Designing a minibinder against a fungal DRBM domain protein

The target was a DRBM domain-containing protein from the sordariomyceta fungi, and the sequence used may cover just one domain.

Target sequence: MPSRAHSSSGSSASSTSSWQDRLEEICRGAQLMPPVFQIVSDRRGGRTAWSSRVTVYGQTLAARYWYDGKNLNNAREDAAECAIKWLGTVNDQPRYRSWGTWY

The binder was a 63-residue miniprotein that met the target with two helices.

Starting design: MSDERLEEMIEIFREIIANLRRMMEEARDDGEPYEMLRHLLRRFEGALARALAERARRRAAAQ

Predicted structure:
């Protein structure tokens, strides 16, 4: 029996609205490789902050913010949102004001 | 994929295509940036065509 080849379908998809799920759908629809996420860290004054980068078709987009280690998924969501915005499709403009993401 | 989600993807692909065309116009110089954008544009044009074809199949089946 296949042990860990898992279908990966319906994995942790909490909803169809997450930025990571949306980016994956966009890439799949265009027959691109799935997005690849990397976690990065930065240590300052005894505290570690975390962020993410995502690579789409050879382009690496960095998340805007740094997060607590308990919120790594938020870092990946941030990176995915940046990638989607770079592609030029943003459905949720209230979270993106004219001067960036102060909200 | 639901019909609502298919419509969302169609709109997303249209927006991406429009943006890629604009970026290509701004990157008029031949080179790595322009070629990367052109390849992406072709990929998303294909994605849109496939999504529209799927929508047409669903509409025909619903008649």
């Amino acid at each position: 029996m296949p042990s860990r080849a898992h279908s990966s379908s319906g994995s942790s998809a909490s909803s169809t609205s997450s930025w990571q799920d949306r980016l994956e759908e966009i890439c799949r629809g265009a027959q691109l490789m799935p997005p690849v996420f990397q976690i990065v860290s930065d240590r300052r004054g005894g505290r570690t902050a975390w962020s993410s980068r995502v690579t789409v078709y050879g382009q690496t987009l960095a998340a805007r913010y740094w997060y607590d280690g308990k919120n790594l998924n938020n870092a990946r969501e941030d990176a995915a949102e940046c990638a989607i915005k770079w592609l030029g499709t943003v459905n949720d403009q209230p979270r993106y004001r004219s001067w960036g993401t102060w909200y | 994929m639901s019909d609502e989600r298919l419509e969302e993807m169609i709109e997303i692909f249209r927006e991406i295509i429009a943006n890629l065309r604009r970026m290509m116009e701004e990157a008029r110089d031949d080179g790595e940036p322009y070629e990367m954008l052109r390849h992406l544009l072709r990929r998303f044009e294909g994605a849109l065509a496939r999504a529209l074809a799927e929508r047409a199949r669903r509409r025909a089946a619903a008649q």

On the target, the site included a helix bearing Arg22, Glu25, Ile26, Gly29 and Ala30, followed by the loop residues Gln31 and Leu32. It extended to Tyr57, Gln59 and a second helical stretch around Trp86, Leu87 and Gly88. None of these binders was made or tested, so all structures and binding effects are predictions. Each trial applied substitutions to the incumbent, the best design up to that point. Below, residues belong to the binder unless identified as the target's.

1. R5Y+R43V replaced two arginines. Arg5 formed a salt bridge with target Glu25, while Arg43 hydrogen-bonded to the backbone of target Gln31 and lay against target Leu32. Predicted binding was far weaker, and the variant could not be placed reliably. Removing two polar anchors at once may have been too costly, though neither substitution was isolated.

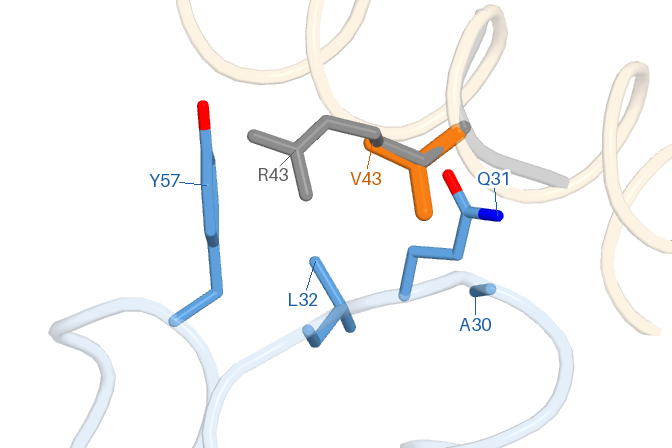
R43V overlaid on the earlier pose, with the old side chain gray, the new one orange, and target Ala30, Gln31, Leu32 and Tyr57 blue. In every panel, a dashed line is a polar contact in that particular model; the text follows the consensus of the predictions, so the two can differ.

2. I16M+R43L changed Arg43 again, along with Ile16, which nestled against target Ile26, Leu87 and Thr89. The result was much weaker predicted binding, with no dependable pose. Flexible methionine might have fitted that greasy patch less well, and leucine cannot make arginine's side-chain hydrogen bond, but either explanation is tentative.

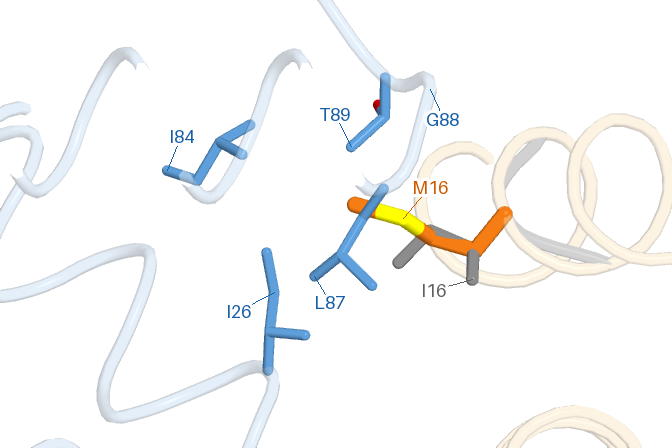
I16M overlaid on the earlier pose, near target Ile26, Leu87 and Thr89.

3. In N19V+A47T, the outgoing Asn19 hydrogen-bonded to the backbone of target Trp86 and Leu87, and Ala47 sat against target Gly29 and Ala30. Predicted binding weakened sharply, and the starting design remained the incumbent. No trustworthy complex emerged. Valine has no polar side-chain group to offer the target backbone, and threonine may have crowded a close approach between helices.

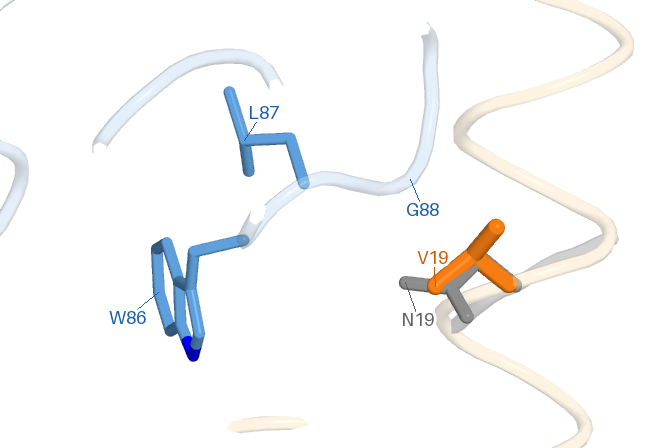
N19V overlaid on the earlier pose, beside target Trp86, Leu87 and Gly88.

4. H39N+R43H altered neighboring turns of the second helix, where His39 touched target Tyr57 and Arg43 engaged target Gln31 and Leu32. Predicted binding was far stronger, and this variant became the incumbent. Asn39 kept the contact with target Tyr57. His43 hydrogen-bonded to the backbone of target Ala30 and rested against both Leu32 and Tyr57 of the target, while Ile12 lost a contact with target Thr89. The shorter pair plausibly seated the helix more snugly, but the gain cannot be assigned to either alone.

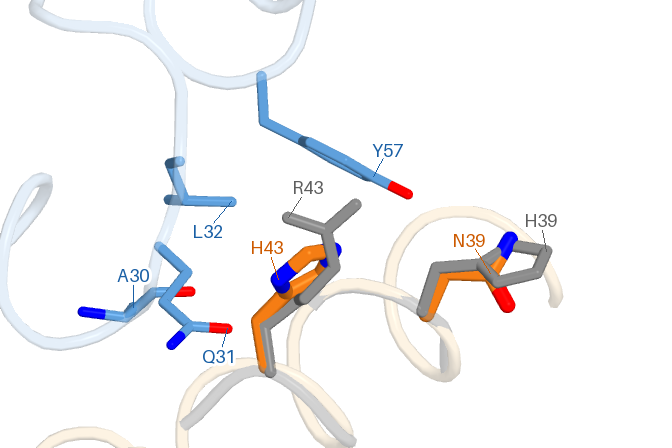
R43H and H39N with target Ala30, Gln31, Leu32 and Tyr57.

5. R5K+P33E exchanged Arg5, which leaned on target Glu25 and paired with its charge, and Pro33, which had no persistent target contact. The pair gave stronger predicted binding and was carried forward into the new incumbent. Lys5 kept the salt bridge, and Glu33 stayed off the interface. The contacts do not explain the gain, although glutamate might have suited the second helix better than proline.

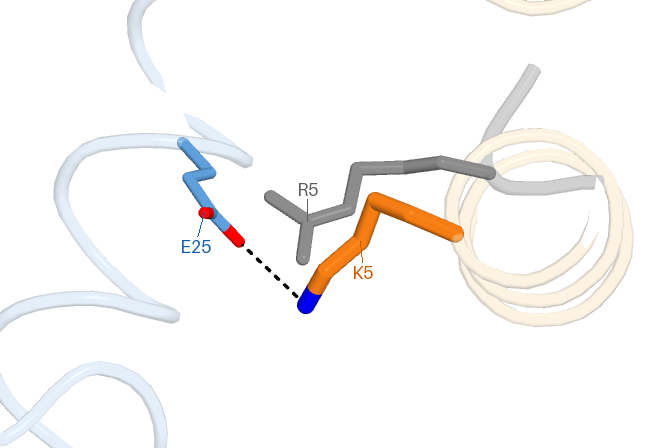
R5K next to target Glu25.

6. N19I+N39D changed Asn19, with its hydrogen bonds to target Trp86 and Leu87, and Asn39, adjacent to target Tyr57. Binding was predicted to be much weaker. The binder adopted a different pose, with Ile19 against target Ile26 and Gly29 and Asp39 lacking a steady partner. As in trial 3, losing the polar group at position 19 may have released an anchor, though the new negative charge could also have contributed.

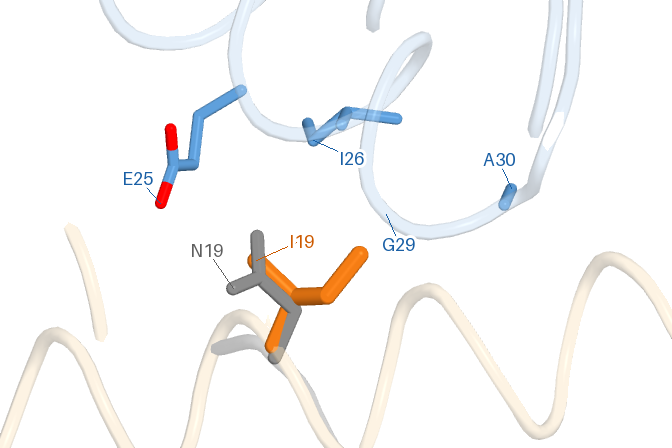
N19I with the old binder overlaid on the new pose, near target Glu25, Ile26, Gly29 and Ala30.

7. K5L+F44I replaced Lys5, the partner of target Glu25, and Phe44, whose ring spanned target Ile26, Ala30 and Leu32. Predicted binding came out weaker. Leu5 made no lasting contact, and Ile44 only grazed target Ile26 and Ala30. Nearby, Phe13 shifted from target Gly29 to target Ile26, and Leu40 lost target Leu32. The missing salt bridge and an underfilled hydrophobic patch were both plausible causes.

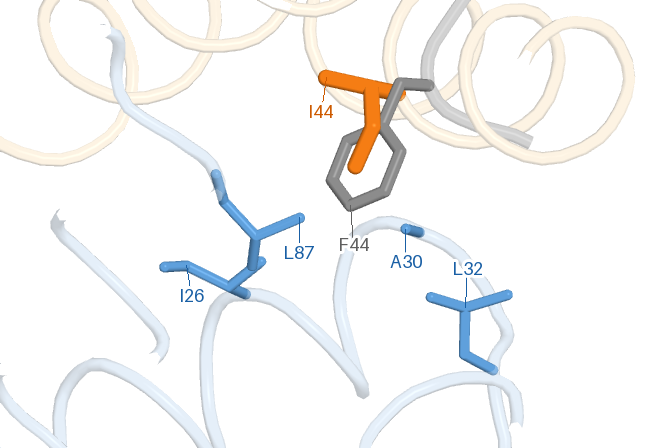
F44I among target Ile26, Ala30, Leu32 and Leu87.

8. I12L+F44V combined another substitution of that ring with one at Ile12, which touched target Ile26. This also weakened predicted binding. Leu12 retained its contact, but Val44 merely brushed target Ala30, and Phe13 and Leu40 changed as in trial 7. Together, the two trials suggested that short, beta-branched side chains could not reach far enough from position 44.

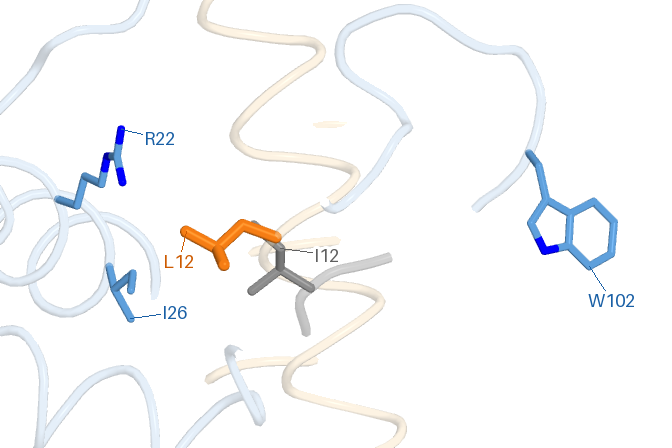
I12L with target Arg22, Ile26 and Trp102.

9. E11M+H43I involved Glu11, which had no regular target partner, and His43, which bonded to the backbone of target Ala30 and touched target Leu32 and Tyr57. Predicted binding was essentially unchanged, so the incumbent stayed. Ile43 contacted all three target residues without a hydrogen bond, while Leu40 lost target Leu32. Packing could apparently stand in for the bond here, which cautions against blaming trials 1 and 2 simply on a nonpolar residue at position 43.

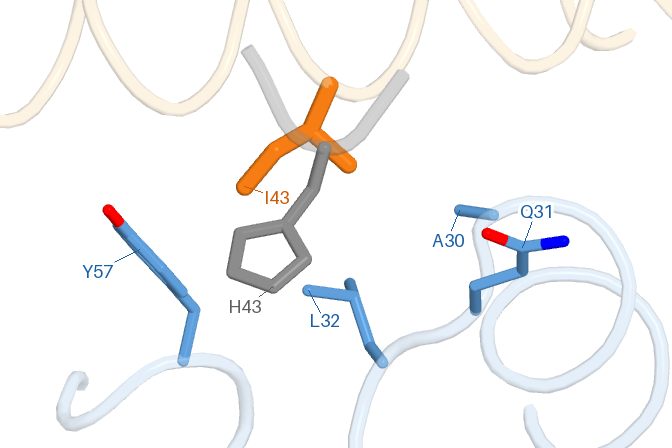
H43I with target Ala30, Gln31, Leu32 and Tyr57.

10. I12Y+E15R put larger residues in place of Ile12, which lay on target Ile26, and Glu15, which only skimmed target Gly88. Far weaker predicted binding followed, without a reliable placement. Since leucine had preserved the contact at position 12, tyrosine may have been too bulky, although the charge reversal at position 15 could also have mattered.

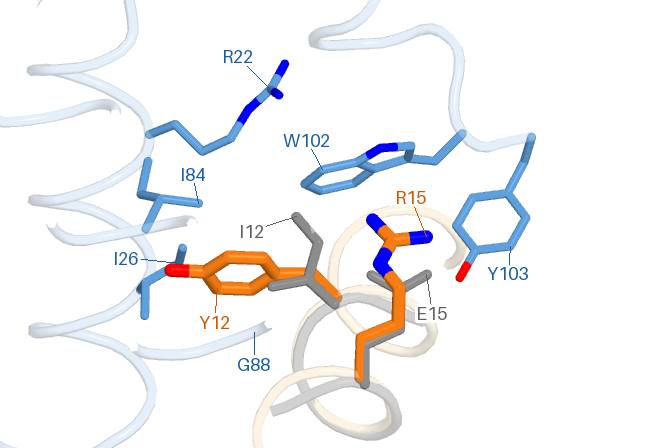
I12Y and E15R overlaid on the earlier pose, near target Arg22, Ile26, Gly88 and Trp102.

11. M36W+L40Q changed Met36, which contacted target Tyr57 and Gln59, and Leu40, which sat among target Leu32, Tyr57 and Trp86. The variant's predicted binding was much weaker, and its pose was uncertain. Glutamine would put a polar amide into a hydrophobic cluster, while rigid tryptophan might not fit where methionine could bend.

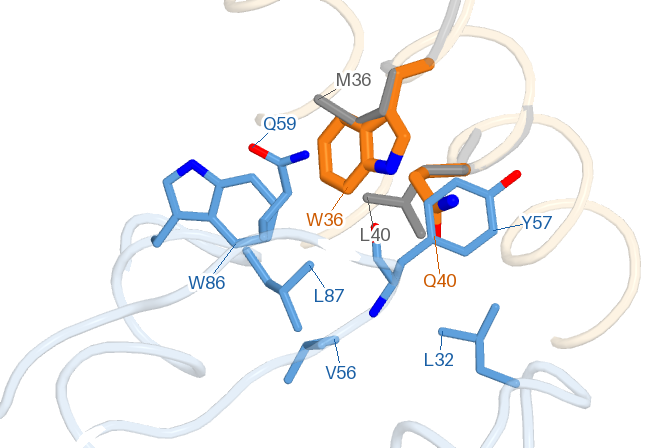
M36W and L40Q overlaid on the earlier pose, near target Leu32, Tyr57, Gln59 and Trp86.

12. M9R+A47W replaced Met9, lying along target Glu25 and Ile26, and Ala47, tucked against target Ala30. Predicted binding became far weaker, leaving no credible pose to inspect. As with threonine in trial 3, extra bulk at position 47 may have held the helices apart. A charged arginine beside target Ile26 was another possible cost.

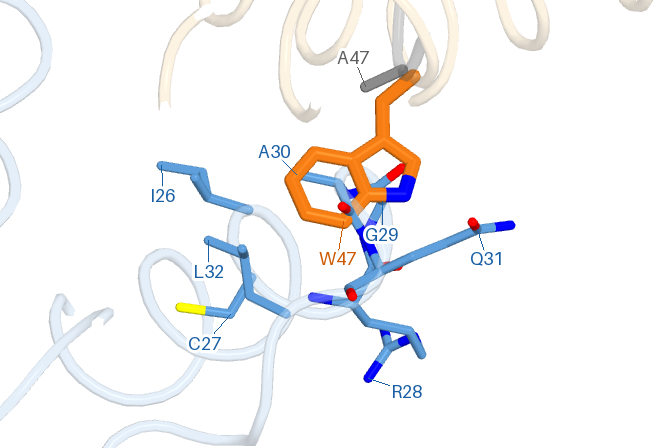
A47W overlaid on the earlier pose, beside the target segment from Ile26 to Leu32.

13. E7A+A18P changed Glu7 and Ala18 in the first helix, neither in sustained contact with the target. Predicted binding held about level, and the incumbent was kept. Both new residues stayed off the interface, while Lys5 added some packing against target Glu25. Proline usually disrupts helices, so this result is little assurance that the fold would tolerate it.

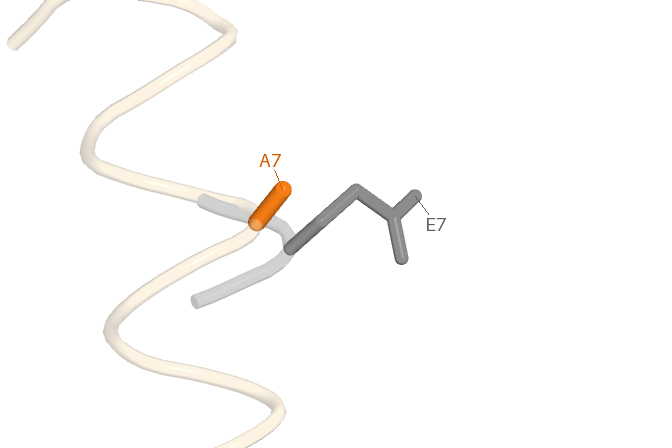
E7A, with no target residue near enough to be drawn.

14. I16V+N19S shortened Ile16, then touching target Ile26 and Leu87, and Asn19, bonded to the backbone of target Trp86 and Leu87. There was little change in predicted binding, and neither substitution was retained. Val16 contacted target Leu87 and Thr89, and Ser19 still hydrogen-bonded to the backbone of target Leu87. Lys5 also came near the like charge of target Arg22. Set against valine and isoleucine at position 19, serine suggested that a hydrogen bond mattered more than asparagine itself.

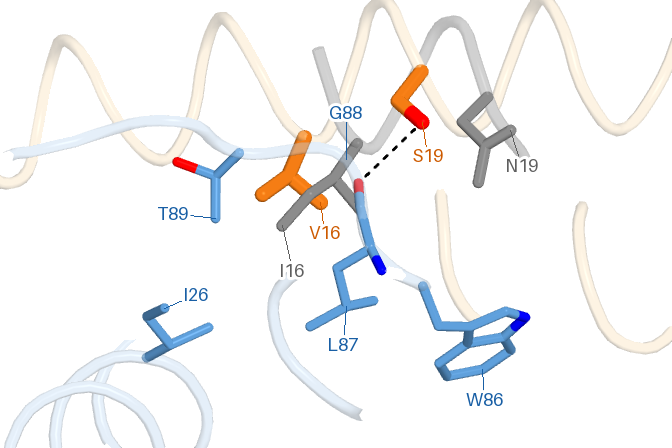
N19S and I16V with target Ile26, Trp86, Leu87, Gly88 and Thr89.

15. N39Q+F44M swapped Asn39, beside target Tyr57, and Phe44, over target Ile26, Ala30 and Leu32. Predicted binding roughly matched that of the incumbent, which stayed in place. Gln39 maintained its contact, Met44 reached target Ile26 and Ala30, and Phe13 picked up target Ile26. Methionine's length probably let it fill space that isoleucine and valine had left open.

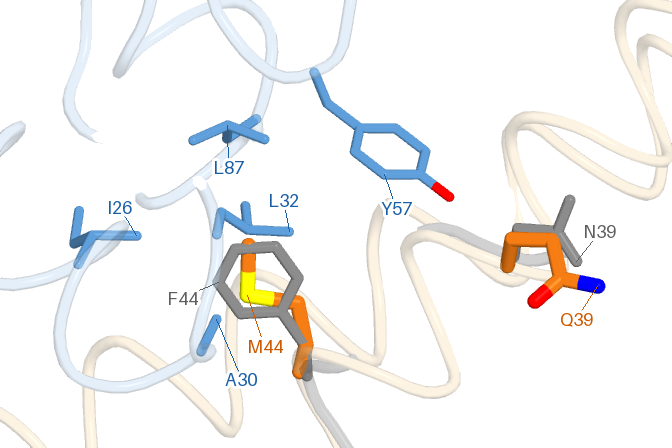
F44M and N39Q with target Ile26, Ala30, Leu32 and Tyr57.

16. E15T+H43R changed Glu15, at the fringe of target Gly88, and restored arginine in place of His43, which engaged target Ala30, Leu32 and Tyr57. Predicted binding was about the same, and the pair was not adopted. Thr15 remained peripheral, and Arg43 resumed its original contacts with target Gln31 and Leu32. This hinted that H39N had contributed substantially in trial 4, although the accompanying substitutions prevented a clean comparison.

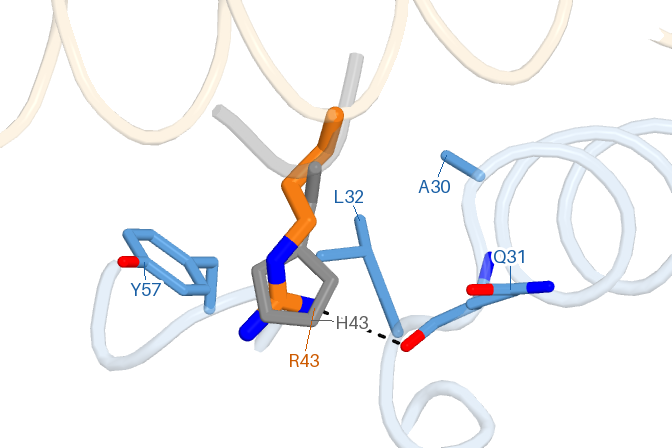
H43R with target Ala30, Gln31, Leu32 and Tyr57.

17. E11D+L40I altered the noncontacting Glu11 along with Leu40, which bridged target Leu32, Tyr57 and Trp86. The prediction was for far weaker binding. Asp11 stayed clear of the target, and Ile40 held only target Tyr57. Moving the side chain's branch closer to the backbone probably spoiled its fit in the cluster.

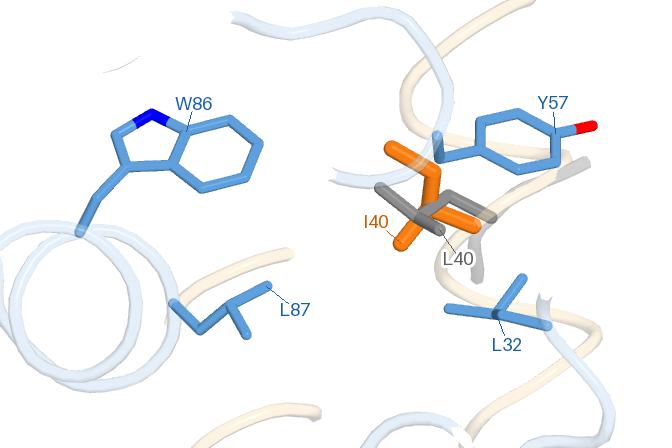
L40I with target Leu32, Tyr57, Trp86 and Leu87.

18. E11R+L40I repeated the substitution of that bridging leucine, this time with a positive charge replacing the noncontacting Glu11. Again, predicted binding was far weaker. Arg11 found no steady partner, Ile40 reached target Tyr57 and Trp86 but missed target Leu32, and Met36 lost target Tyr57. Opposite charges at position 11 gave the same outcome, and methionine there had been tolerated, making L40I the likely cause.

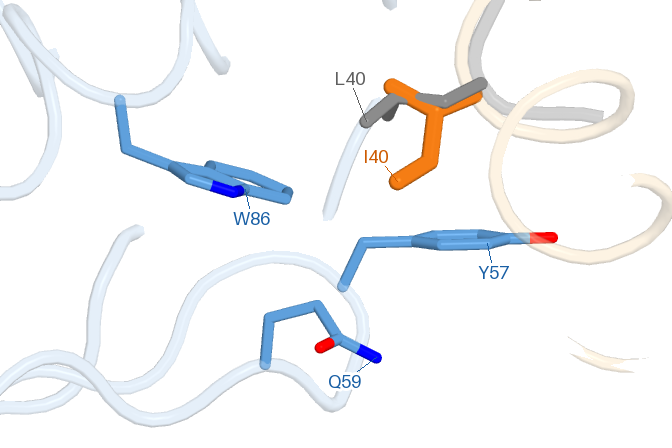
L40I with the old binder overlaid on the new pose, near target Tyr57, Gln59 and Trp86.

The best design overall came from trial 5 and carried R5K+P33E+H39N+R43H. Its predicted binding was far stronger than the starting design's, and its interface was modelled with confidence.

Final design: MSDEKLEEMIEIFREIIANLRRMMEEARDDGEEYEMLRNLLRHFEGALARALAERARRRAAAQ

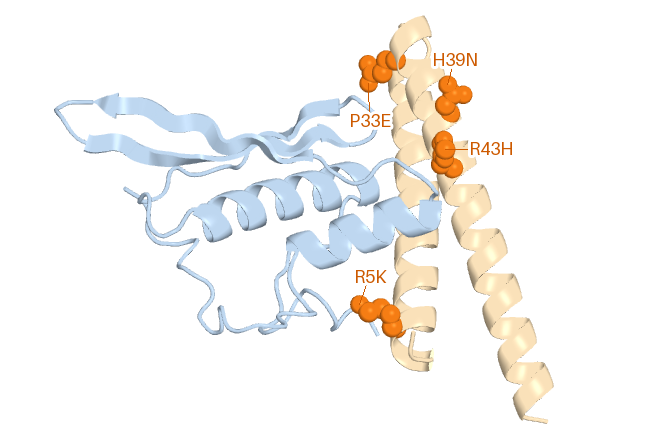
The final complex, with the target pale blue, the binder pale orange and the side chains that differ from the start as orange spheres.

For this target, the predictions favored a closely fitted hydrophobic center. That meant leucine at binder position 40, against target Leu32, Tyr57 and Trp86, and a long nonpolar residue at 44, phenylalanine or methionine, over target Ile26 and Ala30. Medium-sized nonpolar residues at 9, 12 and 16 covered target Ile26, with Met36 beside target Tyr57 and a small alanine at 47.

Around that center, the favored designs had a hydrogen-bonding residue at 19, asparagine or serine, facing the backbone of target Leu87, and a neutral amide at 39. Position 43 accepted histidine, arginine or isoleucine when Asn39 was present. In the final model, Lys5 and Glu8 paired with target Glu25 and Arg22 respectively, and Arg50 bonded to the backbone of target Gly29.

The predictions argued most consistently against isoleucine at 40, short branched residues at 44 and nonpolar residues at 19. Glutamine at 40 and added bulk at 12, 36 or 47 also appeared only in disfavored designs, though those warnings are less certain because every substitution came with a partner.